The starting design is a 63-residue helical minibinder set against a DNA-binding response regulator of the OmpR family, from Aurantimonadaceae.

Target sequence: MVNGKGLAGKKVLVVEDEFLVALDLETELEEYGADVTCVSTLSQAKGIAERGGFDAAVLDLNLHGEPSYPVADLLRDRSVPFLFHTGQGEKSDLMRRYPGVVVCNKPCDGQRLAANLRDVIERN

Starting design: PSDREKRARVLELLRELRNPEGFSLAEIDAKFEEAYIYVKEVGDPALAREFYGVFRAWVARNR

In silico complex, binder last:
Amino acid sequence: MVNGKGLAGKKVLVVEDEFLVALDLETELEEYGADVTCVSTLSQAKGIAERGGFDAAVLDLNLHGEPSYPVADLLRDRSVPFLFHTGQGEKSDLMRRYPGVVVCNKPCDGQRLAANLRDVIERN
Amino acid sequence: PSDREKRARVLELLRELRNPEGFSLAEIDAKFEEAYIYVKEVGDPALAREFYGVFRAWVARNR
């Protein structure tokens, strides 16, 4: 279980197109010490991921009707760990495309999300 | 708008969001988003604390 500052010193990218969801993720992860950057479009996410400097990312699959695969592929190519925070019914397809990827089905509480992020960062 | 006008707008939005009865979820979303943008642009820690306090209270009531 991740308690207190389990993500202290970690830069986390959040890619989520629903503002209140993104803000909830930001505030939750910041309580665990993360430095969070949120983007809401595929274009923004690719641009900021290319600049680098992130320890991990949280990706929604659907960004305004477009899949986030190009961002996931870019992160994989750069050895930046990520997990998907997405709806039910998508996990098997995601795991086929990204073997071993962590998928947190919405709704996913912040404690579980932070613990999963810590785990993927440590395994990287 | 000026930082003074942005701060005034944030305080107005936060007043409404403390008592959000009668607003749709879409309206609440838009109000939080507008307030958030100005909070980041102004960069005042006290304003940010007020914003996040209102947001956390809303989340607690609506989870």
């Amino acid at each position: 279980m991740v308690n207190g500052k389990g993500l202290a010193g970690k830069k986390v990218l959040v890619v989520e197109d629903e503002f209140l969801v993104a803000l909830d993720l930001e505030t939750e992860l910041e309580e665990y010490g993360a430095d969070v950057t949120c983007v809401s479009t595929l274009s923004q996410a690719k641009g900021i991921a290319e600049r680098g400097g992130f320890d991990a990312a949280v990706l929604d699959l659907n960004l305004h009707g477009e899949p986030s695969y190009p961002v996931a592929d870019l992160l994989r190519d750069r050895s930046v760990p990520f997990l998907f925070h997405t709806g039910q019914g998508e996990k098997s397809d995601l795991m086929r495309r990204y073997p071993g990827v962590v998928v947190c089905n919405k709704p996913c509480d912040g404690q579980r999300l932070a613990a999963n992020l810590r785990d993927v960062i440590e395994r990287n | 708008p000026s930082d003074r006008e942005k701060r005034a707008r944030v305080l107005e939005l936060l007043r409404e969001l403390r008592n959000p009865e009668g607003f749709s979820l879409a309206e609440i979303d838009a109000k939080f988003e507008e307030a958030y943008i100005y909070v980041k642009e102004v960069g005042d820690p006290a304003l940010a604390r007020e914003f996040y306090g209102v947001f956390r209270a809303w989340v607690a009531r609506n989870r």

The binder's second helix lays Asp29, Phe32, Glu33 and Tyr36 across a hydrophobic patch of target Phe19, Leu20 and Leu23, and Tyr36 hydrogen-bonds to target Glu26. Its third helix covers target Leu20, Leu23, Asp24 and Thr27 with Phe51, Tyr52, Phe55 and Trp58.

However plausible, all structures and binding effects here are computed, not measured. Each step edits the running best, initially the starting design. Residues are the binder's unless marked as the target's.

## Step 1

Imagine a binder differing from the running best only by Phe51Leu, Phe55Asn and Val59Asp. How does its affinity compare? It is predicted to be far lower. No reliable pose emerges, but removing both rings from target Leu23 and placing an acid near target Asp24 are plausible costs.

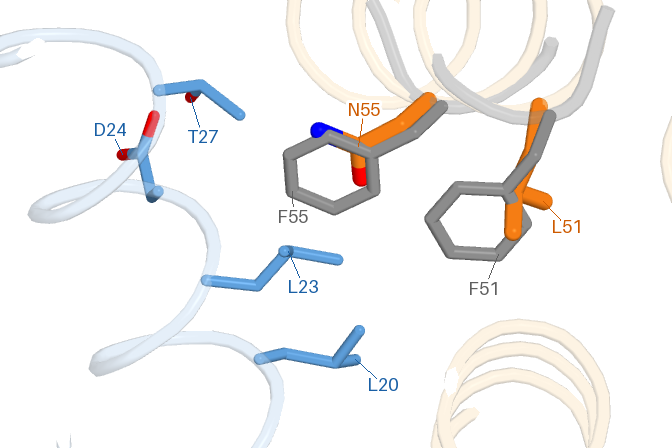
Phe55Asn and Phe51Leu overlaid on the earlier pose, with old side chains gray, new ones orange, and target Leu20, Leu23, Asp24 and Thr27 blue. In every panel, a dashed line is a polar contact in that particular model; the discussion ignores those that don't recur across predictions.

## Step 2

Does the version with Leu25Gln, Phe32Gln and Tyr36Phe bind better? No, predicted binding declines sharply, and the binder's placement is uncertain. The glutamines replace hydrophobic groups beside target Leu20, while phenylalanine lacks the hydroxyl for bonding to target Glu26. Either change could hurt.

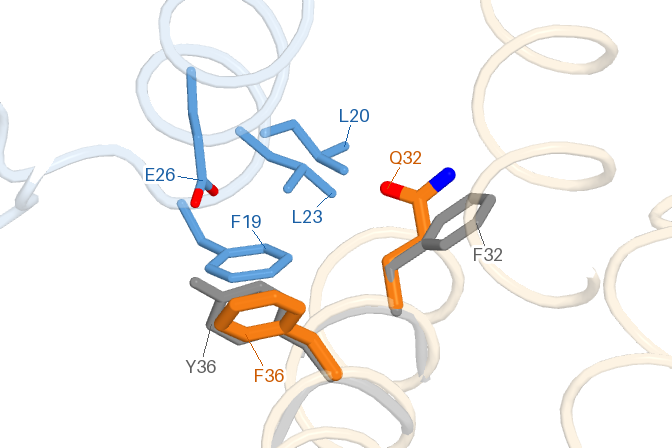
Tyr36Phe and Phe32Gln overlaid on the earlier pose, beside target Phe19, Leu20, Leu23 and Glu26.

## Step 3

Suppose Tyr36Trp and Val59Tyr are introduced. What happens to binding? It is expected to weaken. Trp36 still covers target Phe19 and Leu23 but loses the hydrogen bond to target Glu26, and Phe32 leaves target Phe19. Tyr59 settles against target Asp24, apparently without compensating.

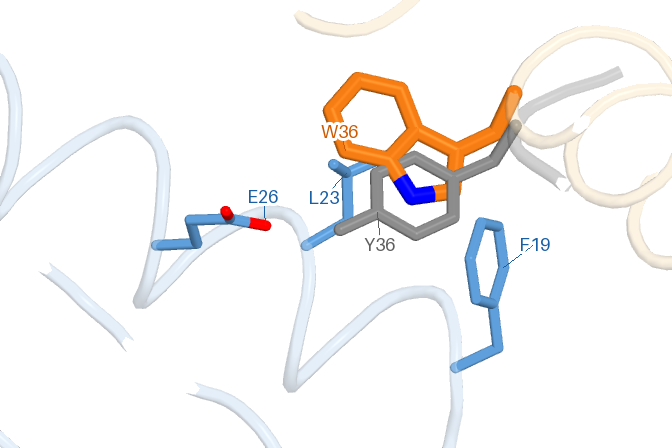
Tyr36Trp beside target Phe19, Leu23 and Glu26.

## Step 4

Do Asp29Ser and Glu41Gln help or harm? They help predicted binding, and both carry forward. Ser29 touches target Leu20 as aspartate does, and position 41 makes no lasting contact either way. The contacts offer no explanation, though shedding two negative charges may suit this acidic surface.

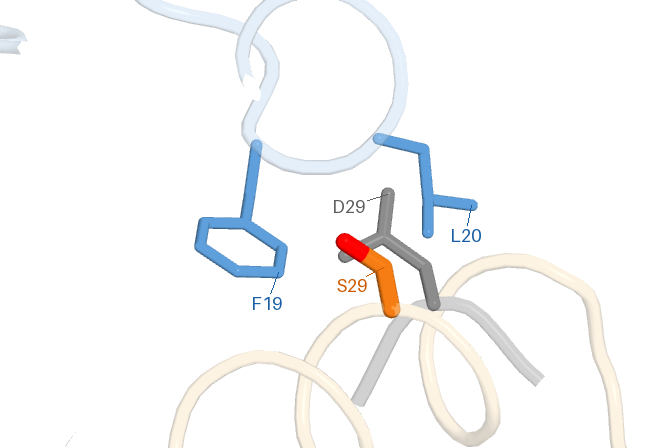
Asp29Ser beside target Phe19 and Leu20.

## Step 5

Picture the running best with Tyr52His and Arg56Asn. How does affinity compare? It is computed to be roughly unchanged, and neither edit is kept. Position 52 still meets target Thr27 but loses a hydrogen bond to target Glu26, and position 56 loses a salt bridge to target Glu31. Why these losses cost so little is unclear.

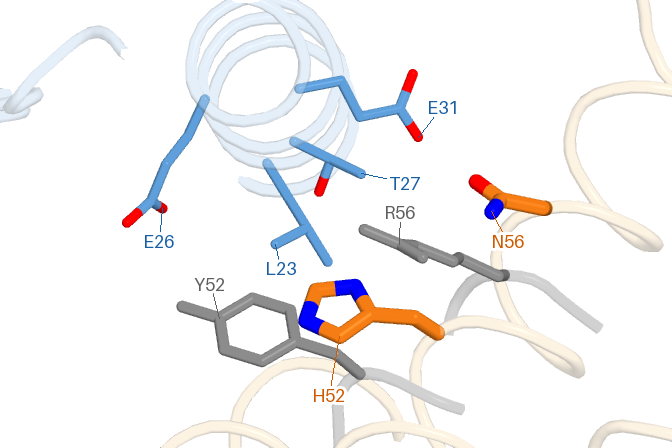
Tyr52His and Arg56Asn beside target Leu23, Glu26, Thr27 and Glu31.

## Step 6

Is binding improved by Glu33Asp, Tyr52Arg and Phe55Val? No, modelled binding falls steeply, with no dependable pose. Valine probably cannot fill the ring's place over target Leu23, Asp24 and Thr27, although the other edits may contribute.

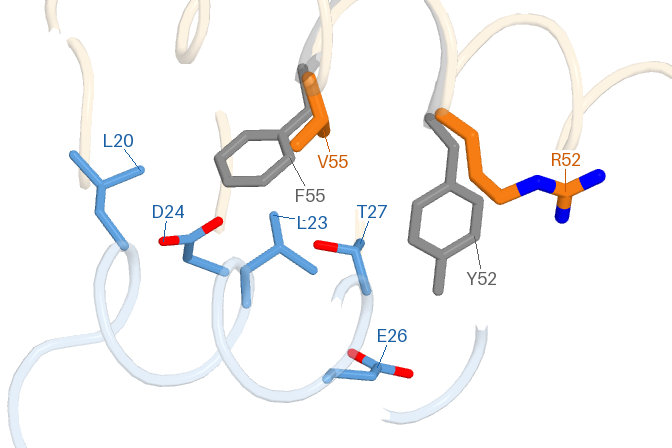
Tyr52Arg and Phe55Val overlaid on the earlier pose, beside target Leu20, Leu23, Asp24, Glu26 and Thr27.

## Step 7

What happens if Tyr52Lys is introduced alone? Binding is predicted to improve, and the edit joins the running best. Lysine trades tyrosine's contacts with target Glu26 and Thr27 for a salt bridge to target Glu30, while Arg56 adds packing against target Glu31. A flexible positive side chain seems to suit this acidic stretch.

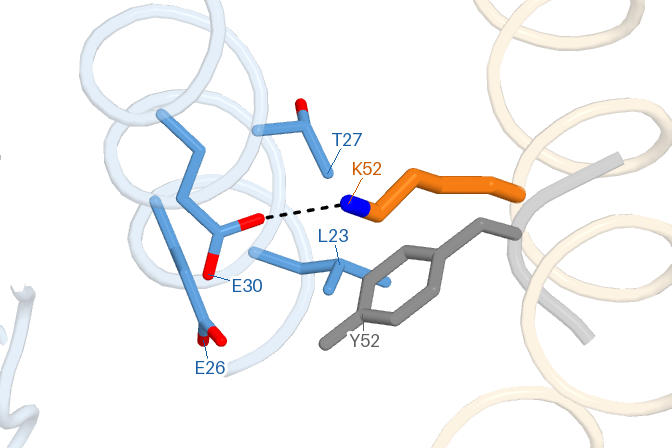
Tyr52Lys beside target Leu23, Glu26, Thr27 and Glu30.

## Step 8

Do Leu25Asn and Glu33Thr help or harm? They greatly harm predicted binding. Thr33 still meets target Phe19, but position 25 loses its light touch on target Leu20. Tyr36, Phe55 and Arg56 also lose some packing, suggesting a wider loosening.

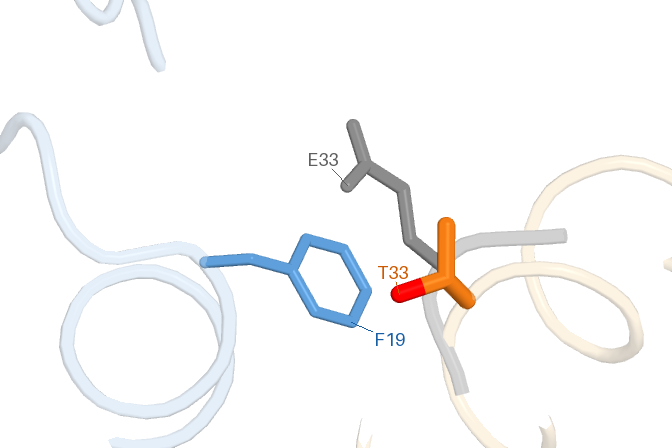
Glu33Thr beside target Phe19.

## Step 9

Imagine adding Glu33Ser, Lys40Thr and Val59Leu. Where does affinity stand? The prediction puts it below the running best. Ser33 stays against target Phe19 and Leu59 meets target Asp24 more fully, but Thr40 gives up lysine's salt bridge to target Glu26, a plausible cause.

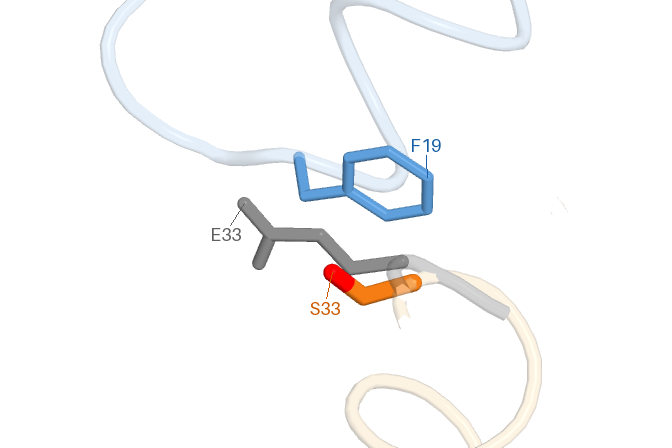
Glu33Ser beside target Phe19.

## Step 10

Does a version with Glu33Ile, Phe55Leu and Arg56Asn bind better? No, computed binding declines. The binder shifts, and position 55 exchanges target Thr27 for target Leu20. Ile33 stays on target Phe19, but Tyr36 leaves it. Position 56 loses its salt bridge to target Glu31, and a new one from Lys52 to target Glu28 seems insufficient to offset the disruption.

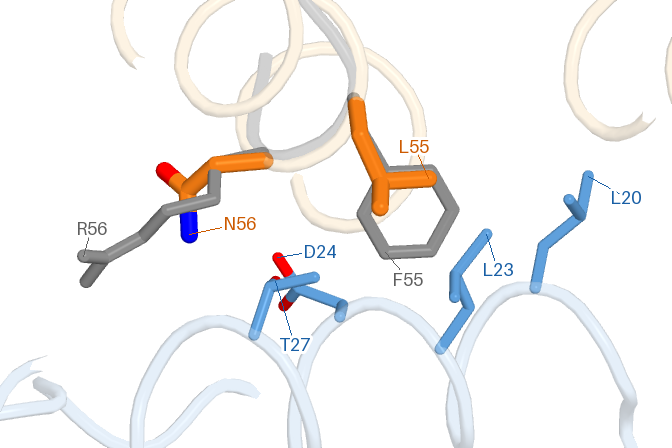
Phe55Leu and Arg56Asn beside target Leu20, Leu23, Asp24 and Thr27, with the old binder overlaid on the new pose.

## Step 11

Suppose Phe32Tyr and Tyr36Leu go in. What becomes of binding? It is expected to weaken greatly. Tyr32 keeps the contact with target Leu20, whereas Leu36 holds target Phe19 but loses target Leu23 and Glu26. Tyrosine's reach and hydroxyl are probably missed at position 36.

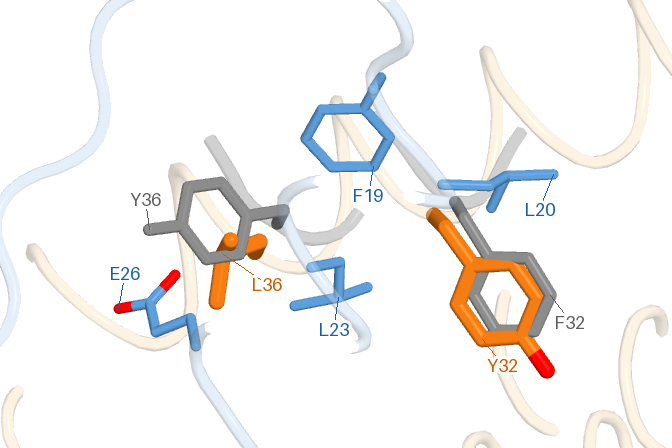
Tyr36Leu and Phe32Tyr beside target Phe19, Leu20, Leu23 and Glu26.

## Step 12

Are Glu33Lys and Phe55Met helpful or harmful? They are predicted to be very harmful, leaving no trustworthy pose. Flexible methionine may be a poor substitute for a flat ring over target Leu23, Asp24 and Thr27.

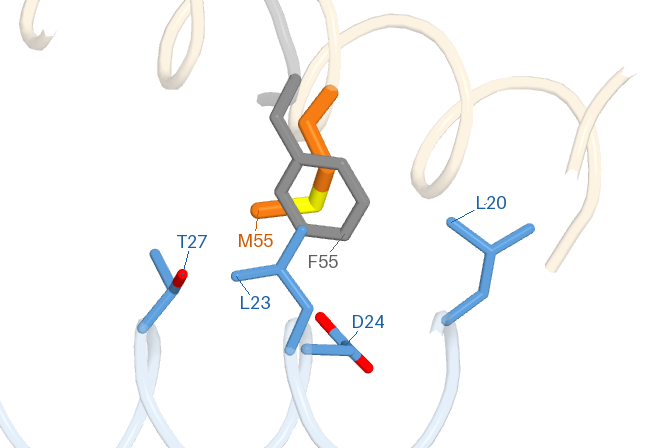
Phe55Met beside target Leu20, Leu23, Asp24 and Thr27.

## Step 13

Consider a binder with Glu33Asn, Arg56Ile and Arg63Tyr. How does its affinity compare? Modelled affinity is much lower. Asn33 still touches target Phe19, and position 63 stays off the interface. Ile56 rests on target Thr27, giving up the bridge to target Glu31. Step 5 tolerates losing that bridge, so it is an incomplete explanation.

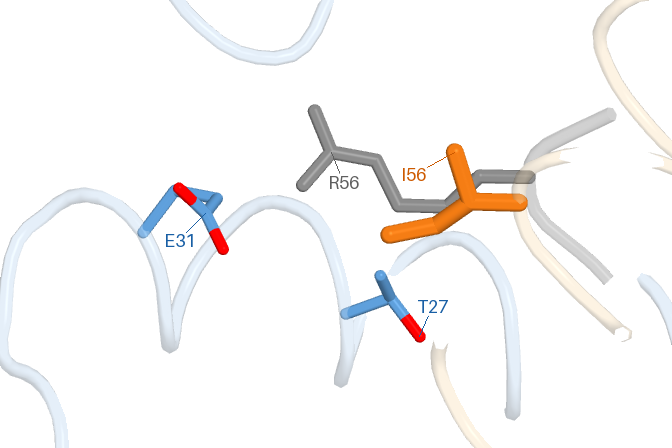
Arg56Ile beside target Thr27 and Glu31.

## Step 14

Do Glu33Lys, Val59Leu and Arg63Asn improve binding? No, predicted binding is on a par, and the running best stands. Lys33 keeps the contact with target Phe19, Leu59 only grazes target Asp24, and Asn63 remains free. Lys52 gains a bridge to target Glu26 as Phe55 leaves target Thr27. Tolerance of Lys33 here points toward Phe55Met as the trouble in step 12.

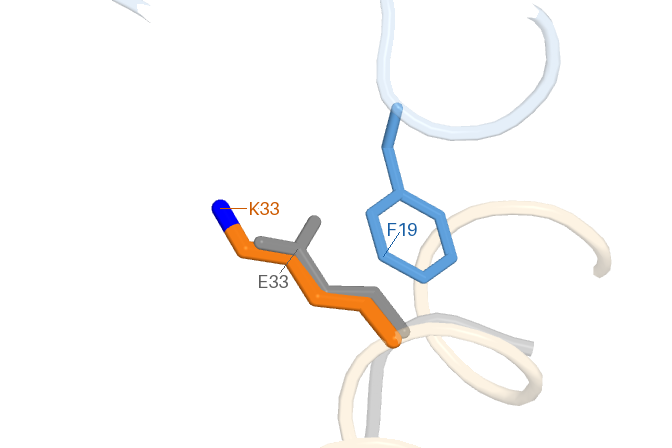
Glu33Lys beside target Phe19.

## Step 15

Suppose Phe51Arg, Phe55Tyr and Arg56Lys are introduced. How does binding respond? It is predicted to improve, and all three carry forward. Arg51 exchanges packing on target Leu23 for a salt bridge to target Glu26, which Lys40 relinquishes. Tyr55 keeps a ring on target Leu23 and hydrogen-bonds to target Asp24 and the backbone of target Leu20. Lys56 loses the bridge to target Glu31.

Elsewhere, Phe32 reaches target Leu23, Glu33 hydrogen-bonds to target Ser40, and Tyr36 bonds to the backbone of target Cys38. This polar network may explain the gain, though no single edit can claim it.

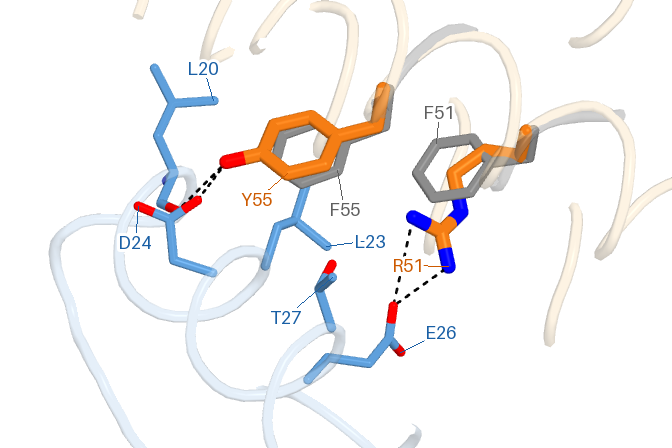
Phe55Tyr and Phe51Arg beside target Leu20, Leu23, Asp24, Glu26 and Thr27, with the old binder overlaid on the new pose.

## Step 16

Does Glu33Asn alone help or harm? It severely harms computed binding. Asn33 still touches target Phe19 but lacks the bond to target Ser40. Tyr36 also parts from target Cys38, and Leu25 from target Leu20. In this design, glutamate's length and charge may help seat the second helix.

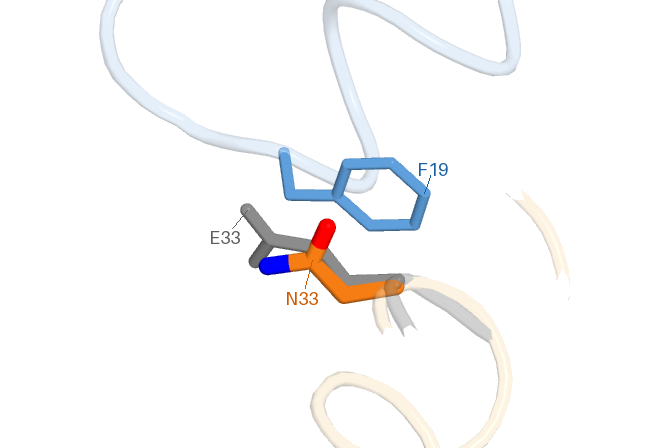
Glu33Asn beside target Phe19, with the old binder overlaid on the new pose.

## Step 17

Imagine the running best with Glu33Phe, Lys40Arg and Arg51Tyr. How does affinity compare? It is predicted to be far lower, with no convincing pose. The new rings cannot reproduce the hydrogen bond to target Ser40 or the salt bridge to target Glu26. Arg40 might also disturb lysine's bond to the backbone of target Val36.

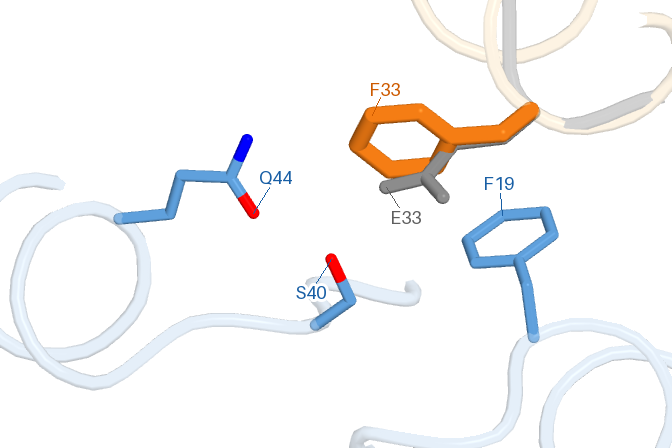
Glu33Phe overlaid on the earlier pose, beside target Phe19, Ser40 and Gln44.

## Step 18

Does restoring earlier residues through Lys52Tyr and Tyr55Phe improve binding? No, predicted binding drops sharply. Tyr52 meets target Thr27 and Glu31 instead of bridging to target Glu30. Phe55 retains packing without tyrosine's hydrogen bonds, and the second helix loses its bonds to target Ser40 and Cys38. New salt bridges from Lys56 to target Glu28 and Glu31 apparently cannot compensate.

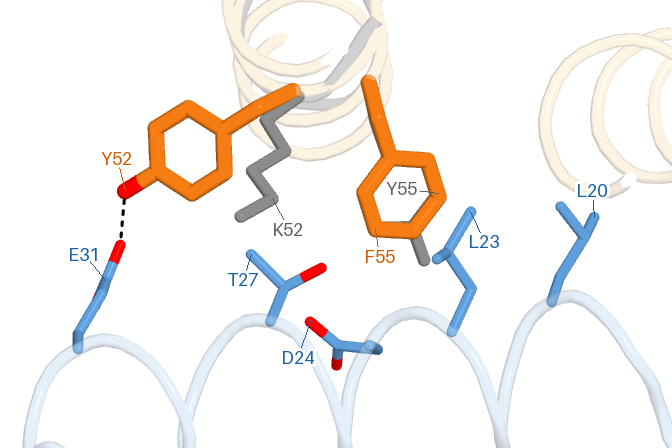
Tyr55Phe and Lys52Tyr beside target Leu20, Leu23, Asp24, Thr27 and Glu31, with the old binder overlaid on the new pose.

## What the predictions favor

The overall best comes from step 15 and is predicted to bind far better than the start. It carries Asp29Ser, Glu41Gln, Phe51Arg, Tyr52Lys, Phe55Tyr and Arg56Lys.

Final design: PSDREKRARVLELLRELRNPEGFSLAEISAKFEEAYIYVKQVGDPALARERKGVYKAWVARNR

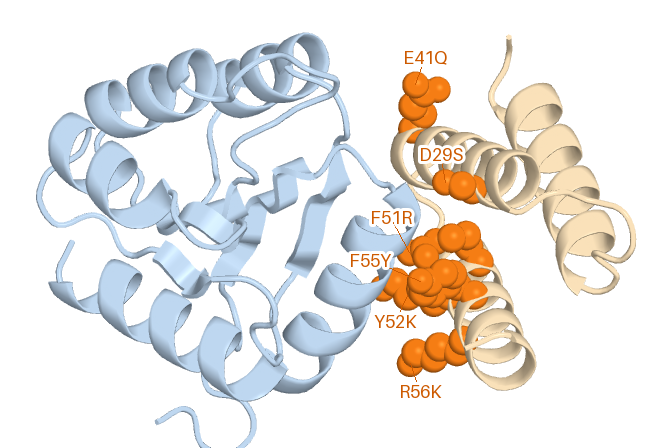
The final complex, with the target pale blue, the binder pale orange and side chains that differ from the start as orange spheres.

The predictions favor covering target Phe19, Leu20 and Leu23 with hydrophobic groups, supplied by Leu25, Phe32, Tyr36, Tyr55 and Trp58. Tyrosine seems especially suited to positions 36 and 55, where it both packs and hydrogen-bonds.

Around this core, they favor positive side chains at 51 and 52, facing target Glu26 and Glu30, with the clearest evidence for Lys52. Neutral residues at 29 and 41 are favored as a pair, yet glutamate is worth keeping at 33 once it reaches target Ser40.

They argue against shortening Glu33 and, from combined edits only, against nonaromatic residues at 55, replacements for Tyr36 or Lys40, and polar amides at 25 or 32.